# An antibody Fv against the addiction module toxin RelE

Target, bacterial RelE: MVEKRLLWSGTSKADLKAFPADARRVAGYQLWLVQLGRNPDDWKPLPTVGIGVKEIRIHTGREHRVIYIASFGEGIYVLHAFEKKTRKTSKPDLELAGSRLREVIRRHRAREAERR

Starting Fv, numbered sequentially along each chain: VH: QVQLLESGGKLVKPGGSLRLSCAASGFTSGVYLDIWIRQAPGKGLEWISYISSSSSYIIYADSLMGRFTISRDNAKNSLYLQMNSLRTEDTAVYYCARALFTERGGRYVITGIQHWGQGTLVTVSS VL: DIVMTQSPLSLPVTPGEPASISCRSSQSLVSRDGITYLEWYLQKPGQSPQLLIYLVSNRASGVPDRFSGSGSGTDFTLKISRVEAEDAGVYYCMQANGPLYTFGGGTKVEIK

Here is the predicted structure of the unmutated complex.
Amino acid sequence: MVEKRLLWSGTSKADLKAFPADARRVAGYQLWLVQLGRNPDDWKPLPTVGIGVKEIRIHTGREHRVIYIASFGEGIYVLHAFEKKTRKTSKPDLELAGSRLREVIRRHRAREAERR
Amino acid sequence: QVQLLESGGKLVKPGGSLRLSCAASGFTSGVYLDIWIRQAPGKGLEWISYISSSSSYIIYADSLMGRFTISRDNAKNSLYLQMNSLRTEDTAVYYCARALFTERGGRYVITGIQHWGQGTLVTVSS
Amino acid sequence: DIVMTQSPLSLPVTPGEPASISCRSSQSLVSRDGITYLEWYLQKPGQSPQLLIYLVSNRASGVPDRFSGSGSGTDFTLKISRVEAEDAGVYYCMQANGPLYTFGGGTKVEIK
């Protein structure tokens, strides 16, 4: 019985570390819940990015978001972390998360092919 | 038989530093939290900090104001609390403790702080 | 921080009689997954605390069935159906809904 691993796509780890201290603290806890197999306290699905993709919603006086997927056996991929500047998550942020998910899928398929 | 055993409590002057240790023995591997809890003389229990079994998650009570650091050494199966800038209000018995999780429906659910050490007394006084 | 408020602060009881301890949280302890992370601890004189109840109503291993927990949302109760002399001590509720854990102030149960 072990915690699920966090796996970081692109600059997502550095971007999360650059959050203000209060937002970083909340983000760390919510990702810890996901490592325990739980949902974050405040989240929504992002099916336009991909099946199983979720957005953690972080409210600390500013609005932050962490986009992740936990459908892969090797761990939880953190696809994107950012401050939300408008009421809706921007199209560039959704597109970046989608691009990173496609790279995760490519790498996963390559690993499966090598095991054969 | 599982055991948690604290050590390092002693008399320290205000502004000083002290490191507490907690040796764990007899536990099986798994998902758990290692926890420091203190109790000032005649007072209630106060949670200080916890660290996950993988050390991937650490958090502190706000009242510590960055003066304390929790850590683990997995090779020694040991938990530590580094205390700096000690104040008279830090005088307390310090307990190490372990909270366990169980798997229910594909997720880990905390099942309480099932194991406690006997505590070590820290006295901060001129 | 979630504030945990216990009542009464002191509870003298006669052996064989029931006892009831209240714990109230400043906000709901129900997580998004529907689980309520509320625990009860007993600290007997001169001893370390020990777990009695976790997840509102589950007795920890070795805890007698005269102990029961109940409640929901913000209001929780620990009951002892028939108090015994060994039940003397200070009882604490604690929320583990995270990220910060908070103990209640304690209820001292004294045997008359």

All structures and binding outcomes here are predicted by computer, not measured.

## CDR-H3 and CDR-L3

The first mutant is VH S29→F + VH F101→Y. VH S29, in CDR-H1, has no stable target contact, while VH F101, in CDR-H3, rests against target W32 and L36. The short version: likely better binding, so this mutant becomes the reference. The tyrosine keeps both contacts, and VH F29 stays off the target. Elsewhere, VL S31 gains a hydrogen bond to target R38 and VL D33 packs against the same arginine. Neither substitution can be credited alone.

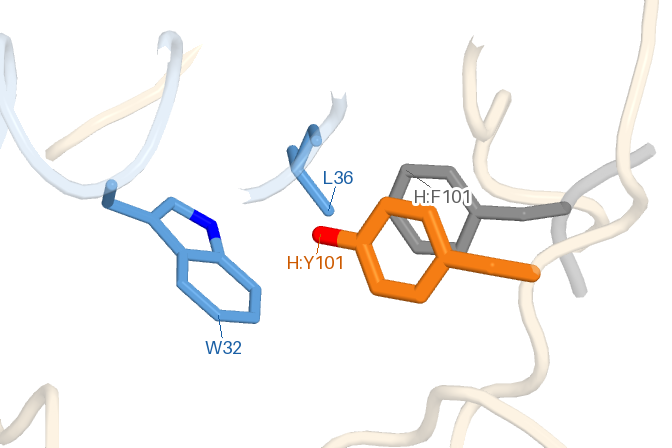
VH F101→Y beside target W32 and L36, with the old side chain gray, the new one orange and target residues blue. The close-ups each come from a single predicted structure, whose polar contacts are dashed; only those that persist from model to model count as bonds in the text.

VH E103→M replaces a CDR-H3 glutamate that lies against target M1. Predicted binding strength is higher than for the reference, and the substitution is kept. The methionine only grazes target M1. VH Y101 gains a hydrogen bond to target W32, while VH S53 loses one to target E3. The benefit may be indirect, with the loop settling better around the tryptophan.

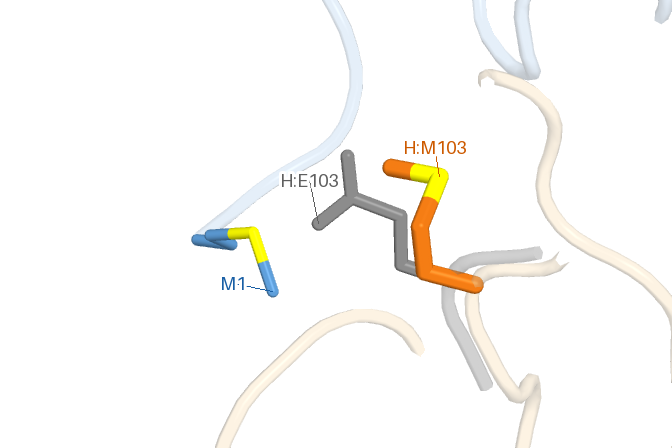
VH E103→M beside target M1.

VL Y101→W enlarges a CDR-L3 residue that makes no lasting target contact. The modelled interaction is strengthened, and this is the new reference. The tryptophan does not reach the target either, but its neighbours VL P99 and L100 gain packing against target R25, while VH S54 loses a hydrogen bond to target E3. The larger ring may support the loop from behind.

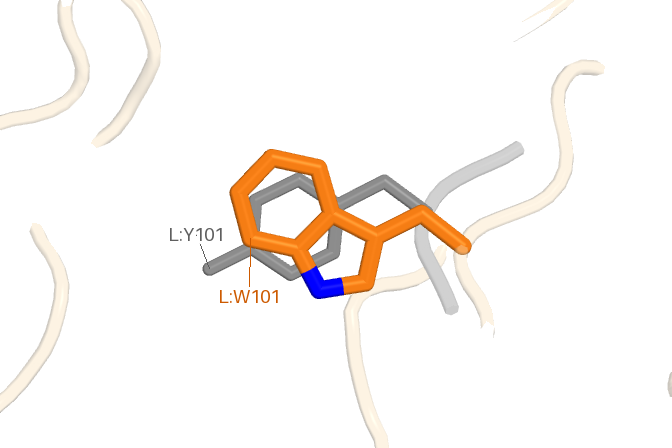
VL Y101→W, with no target residue near enough to draw.

Next comes VH Y101→L + VH R107→F + VL P99→G. VH Y101 packs against target W32 and L36 and hydrogen-bonds to the former. VH R107 lies on target G37 and R38, close to the latter's positive charge, and VL P99 touches target R25 and Y29. The predicted association is far weaker than in the reference, which stands. No reliable binding pose emerges. Losing the tyrosine's ring and hydroxyl, or the proline's rigidity, could be responsible, but the substitutions cannot be separated.

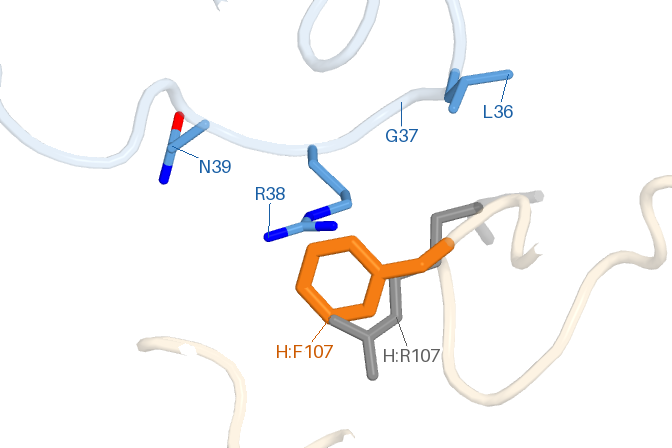
VH R107→F, laid onto the reference pose, with target L36, G37, R38 and N39.

## CDR-H2 and the edge of CDR-H3

In VH S56→D + VH R107→A + VH T111→V, the CDR-H2 serine only brushes target Q35, the arginine sits by target G37 and R38, and the threonine has no stable contact. In short, binding likely improves, and all three are carried forward. VH D56 forms a salt bridge with target R5, hydrogen-bonds to target Q35 and the backbone of target L6, and packs against that leucine. VH A107 still lies on target G37 and R38, without placing one positive charge beside another. VH V111 remains off the target. Both charge changes plausibly help, though their shares are unknown.

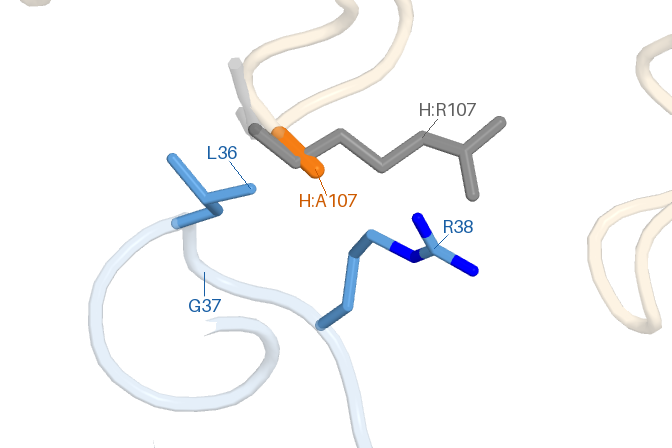
VH R107→A beside target L36, G37 and R38.

VH S54→R + VH I59→V + VH G106→A alters residues that respectively pack against target R5, pack against target R25 and skim target G37. Predicted binding strength falls far below that of the reference, and the mutant is dropped. The model cannot place it with confidence. An arginine beside target R5 could be both crowded and repelled, although the shorter valine or the loss of glycine's flexibility may also matter.

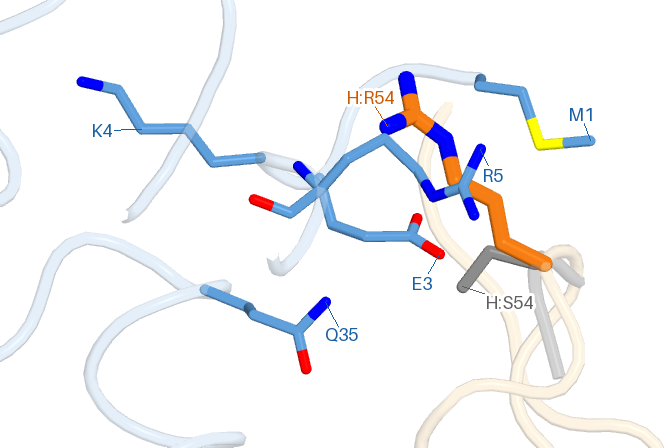
VH S54→R, laid onto the reference pose, with target M1, E3, K4, R5 and Q35.

## Around target L36, R38 and D41

VH Y108→H + VL R32→K changes two contact residues. VH Y108 packs against target L36 and shares a backbone-to-backbone hydrogen bond with it. VL R32, in CDR-L1, lies against target D41 and hydrogen-bonds to its backbone. The modelled interaction is about preserved, and the reference stays. Both replacements keep those contacts, and the histidine also touches target M1. The tolerance probably reflects conservative chemistry and a VH 108 hydrogen bond that uses no side chain.

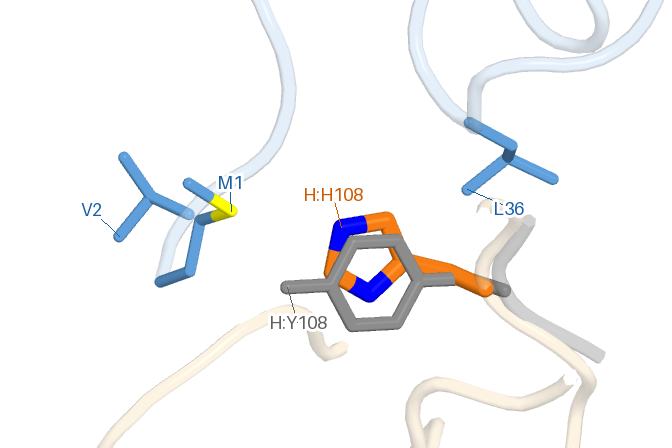
VH Y108→H beside target M1, V2 and L36.

In VH G30→S + VH D34→M + VH V109→I, the glycine grazes target V2 and the other two residues have no stable contact. The association is expected to be weaker than in the reference, so none is kept. VH I109 reaches target R38, VH Y50 and I110 meet target W32, and the VH S53 backbone bonds to target E3. However, VH V31 loses its packing on target E3 and W32, and VH Y101 loses its hydrogen bond to target W32. Residues that hardly touch the target may still position those that do.

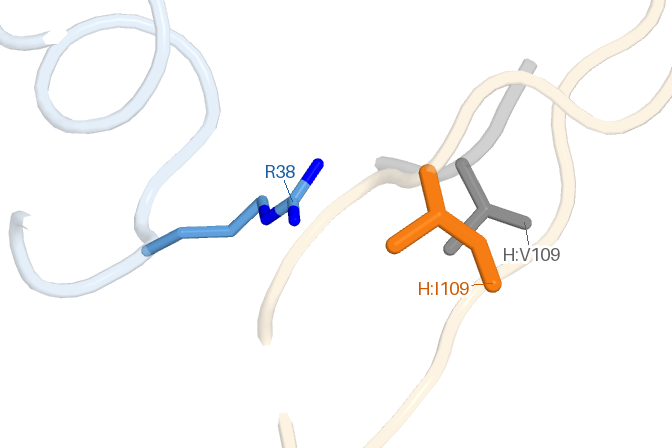
VH V109→I beside target R38.

## CDR-H2 and its neighbours, from target R5 to W32

VH D56→L replaces the aspartate that engages target R5, L6 and Q35. The short version: likely much worse binding, and the aspartate stays. Leucine makes no lasting contact. It is similar in size but offers neither charge nor side-chain hydrogen bonds, so this single substitution points to polar chemistry as what the site needs.

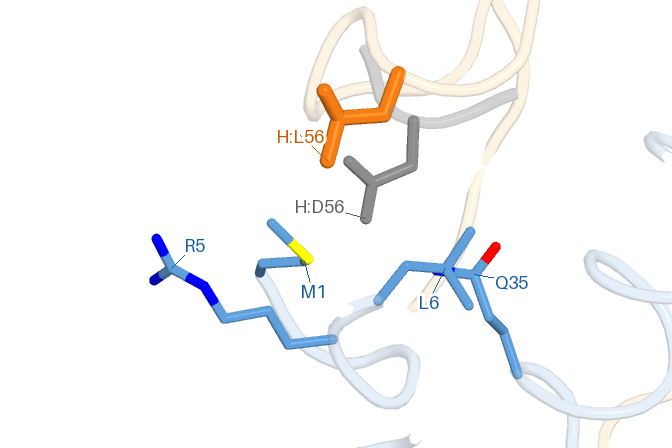
VH D56→L beside target M1, R5, L6 and Q35.

VH Y57→K replaces a ring that lies across target G28, Y29 and W32. Computed binding strength is far lower than for the reference, which is retained. No dependable pose is found. Target G28 has no side chain, which probably leaves room for a flat ring between the two aromatic residues. A flexible, charged lysine would fill that space poorly.

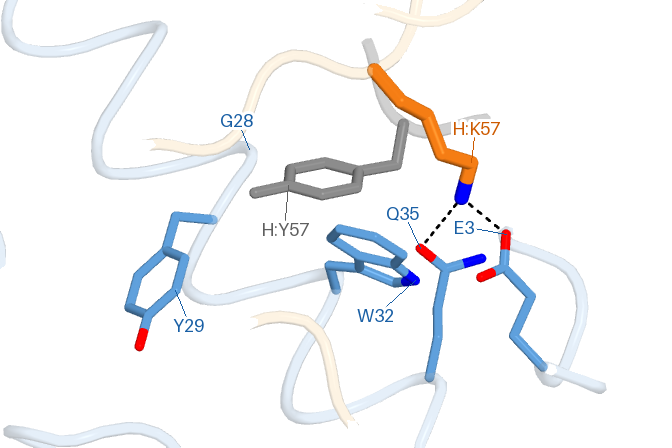
VH Y57→K with target E3, G28, Y29, W32 and Q35.

VH I59→L + VL Y37→F + VL P99→Y involves both chains. VH I59 touches target R25, VL Y37 hydrogen-bonds to target R38, and VL P99 touches target R25 and Y29. The predicted interaction is weakened, and the mutant is set aside. VH L59 still meets target R25, and the VH Y60 backbone gains a hydrogen bond to it. VL F37, lacking the hydroxyl, only brushes target R38. VL Y99 lies on target V26 and Y29, and both it and VL L100 are now off target R25. The looser hold on these two arginines may explain the decline.

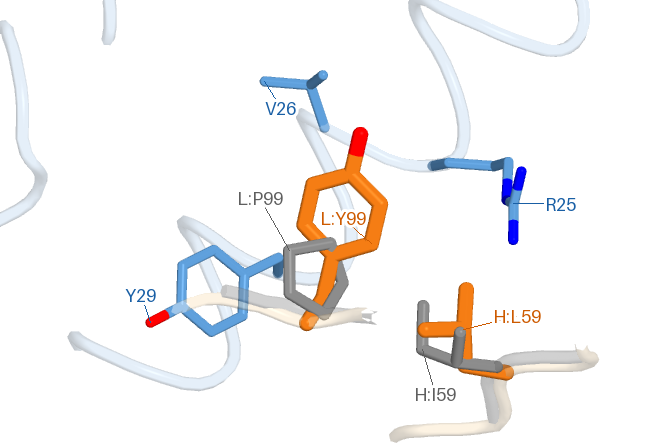
VL P99→Y and VH I59→L beside target R25, V26 and Y29.

VH Y57→I + VH Y108→L removes two rings, one from target G28, Y29 and W32 and the other from target L36. The modelled association is weaker than in the reference, so both tyrosines stay. VH L108 keeps the packing and backbone bond and adds target M1, but VH I57 reaches only target W32. New hydrogen bonds form to target M1 and E3, while VH V31, L33 and D56 lose packing on target V2, W32 and L6, respectively. VH D56 also comes near the like charge of target E3. Reduced coverage at VH 57 is the likelier cause, though it is not isolated.

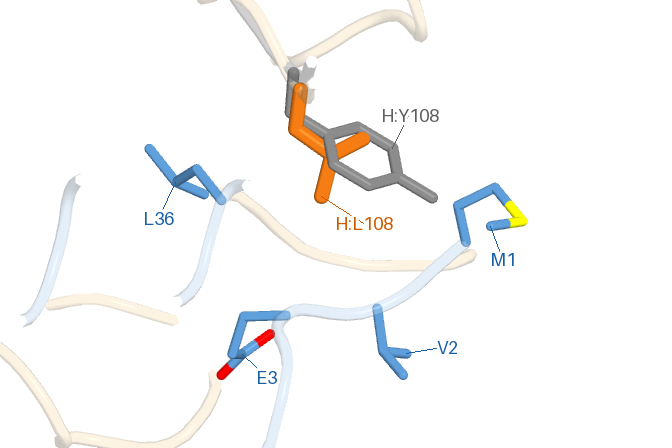
VH Y108→L beside target M1, V2, E3 and L36.

In VH G30→W + VH S53→V + VH Y57→M, the glycine and serine graze target V2 and E3, respectively, and the tyrosine spans target G28, Y29 and W32. In brief, binding is likely far worse, and the reference holds. VH W30 only skims target M1, and VH V53 target E3. VH M57 retains just target W32. VH F29 gains a backbone bond to target M1, but VH Y101 loses its bond to target W32. Hydrophobicity alone seems not to replace the ring, although the other substitutions may contribute.

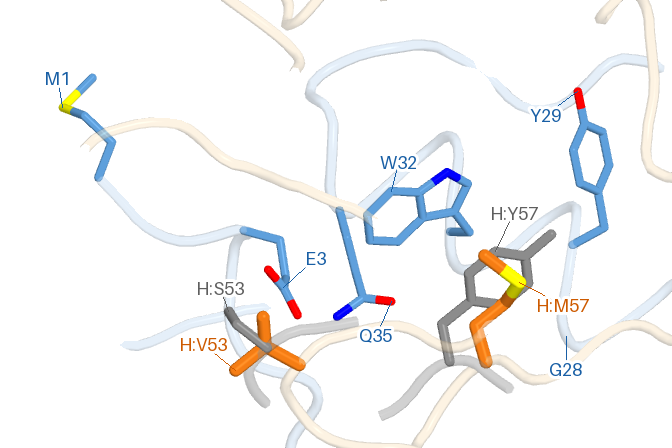
VH Y57→M and VH S53→V with target M1, E3, G28, Y29, W32 and Q35.

VH Y57→D + VL Y37→R + VL L100→K puts charges in place of the ring on target G28, Y29 and W32, the hydrogen-bond partner of target R38, and a leucine touching target R25. Predicted binding strength is far below the reference's, and nothing is carried forward. The complex has no trustworthy pose. Each change is suspect, since the aspartate removes aromatic packing and both new positive charges would face target arginines.

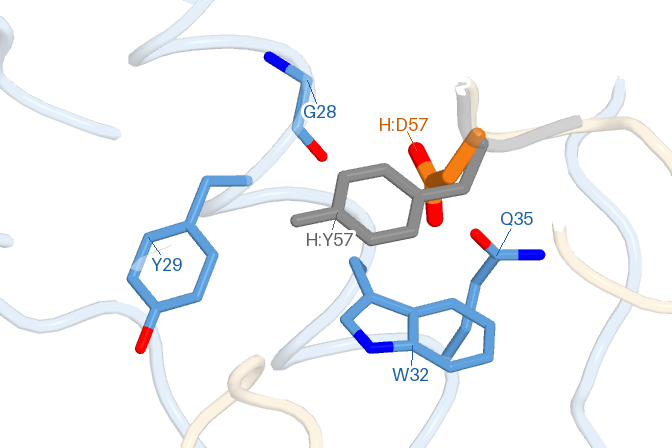
VH Y57→D, laid onto the reference pose, with target G28, Y29, W32 and Q35.

VH I59→H changes only the isoleucine against target R25. The computed interaction is greatly weakened, so isoleucine stays. Histidine still touches target R25, and the one loss is VH D56's packing on target L6. The contacts do not explain so large a drop, though a polar ring may fit here less well than an aliphatic side chain.

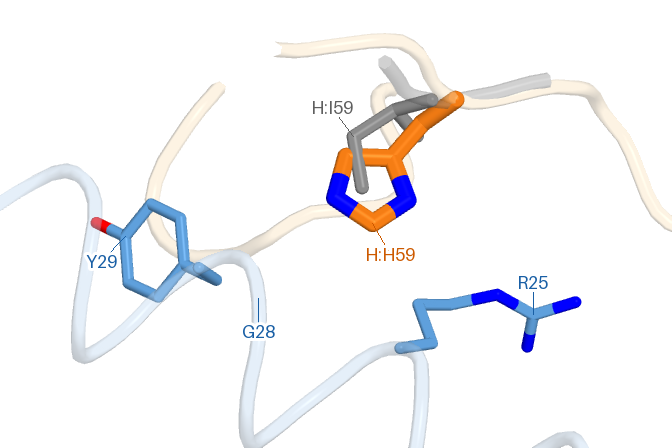
VH I59→H beside target R25, G28 and Y29.

In VH S54→Y + VH M103→E + VH V111→L, the serine lies against target R5, while the two CDR-H3 residues have no stable contact in the reference. The predicted association is much weaker, and the reference is unchanged. The binder shifts on the target, none of the new residues makes a lasting contact, and VH A107 leaves target R38. Tyrosine may be too bulky beside target R5, but the mutant also undoes the favorable VH E103→M.

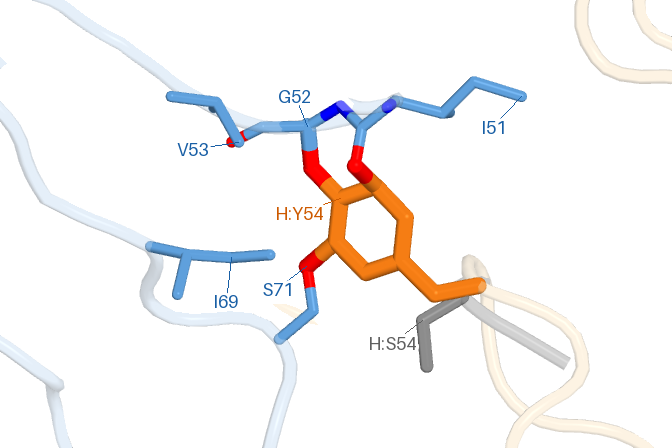
VH S54→Y, with the reference binder laid onto the mutant's pose and target I51, G52, V53, I69 and S71 drawn.

## The whole interface

The best design overall carries VH S29→F + VH S56→D + VH F101→Y + VH E103→M + VH R107→A + VH T111→V + VL Y101→W. It is predicted to bind far better than the starting Fv, with a confidently modelled interface.

Its sequence: VH: QVQLLESGGKLVKPGGSLRLSCAASGFTFGVYLDIWIRQAPGKGLEWISYISSSSDYIIYADSLMGRFTISRDNAKNSLYLQMNSLRTEDTAVYYCARALYTMRGGAYVIVGIQHWGQGTLVTVSS VL: DIVMTQSPLSLPVTPGEPASISCRSSQSLVSRDGITYLEWYLQKPGQSPQLLIYLVSNRASGVPDRFSGSGSGTDFTLKISRVEAEDAGVYYCMQANGPLWTFGGGTKVEIK

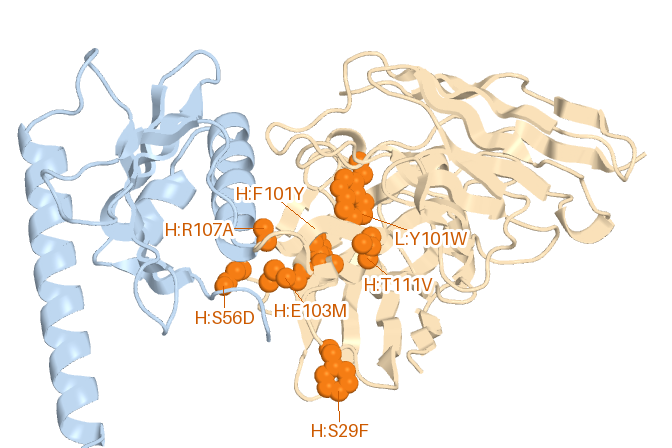
The final complex, with the target pale blue, the binder pale orange and side chains that differ from the start as orange spheres.

The predictions favor aromatic cover for the target's helical face: tyrosine at VH 57 across target G28, Y29 and W32, and tyrosine at VH 101 on target W32 and L36. VH V31, L33 and S52 complete the packing around that tryptophan.

Around this core, they favor acidic, hydrogen-bonding or aliphatic partners for the target's arginines. Target R5 takes aspartate at VH 56, with a small serine at VH 54. Target R25 takes VH D62 and packing from VH I59, VL P99 and VL L100. Target R38 takes VL D33 and the hydroxyls of VL S31 and Y37, with a small, neutral VH A107 alongside. VH 108 and VL 32, which bond to the target's backbone, appear to accept conservative changes. Away from direct contact, methionine is favored over glutamate at VH 103, and tryptophan over tyrosine at VL 101.

The clearest things to avoid are leucine at VH 56, a non-aromatic residue at VH 57 and histidine at VH 59. On evidence from combined substitutions only, the predictions also disfavor bulk at VH 54, new positive charges facing the target's arginines, and loss of the VL Y37 hydroxyl or the VL P99 ring.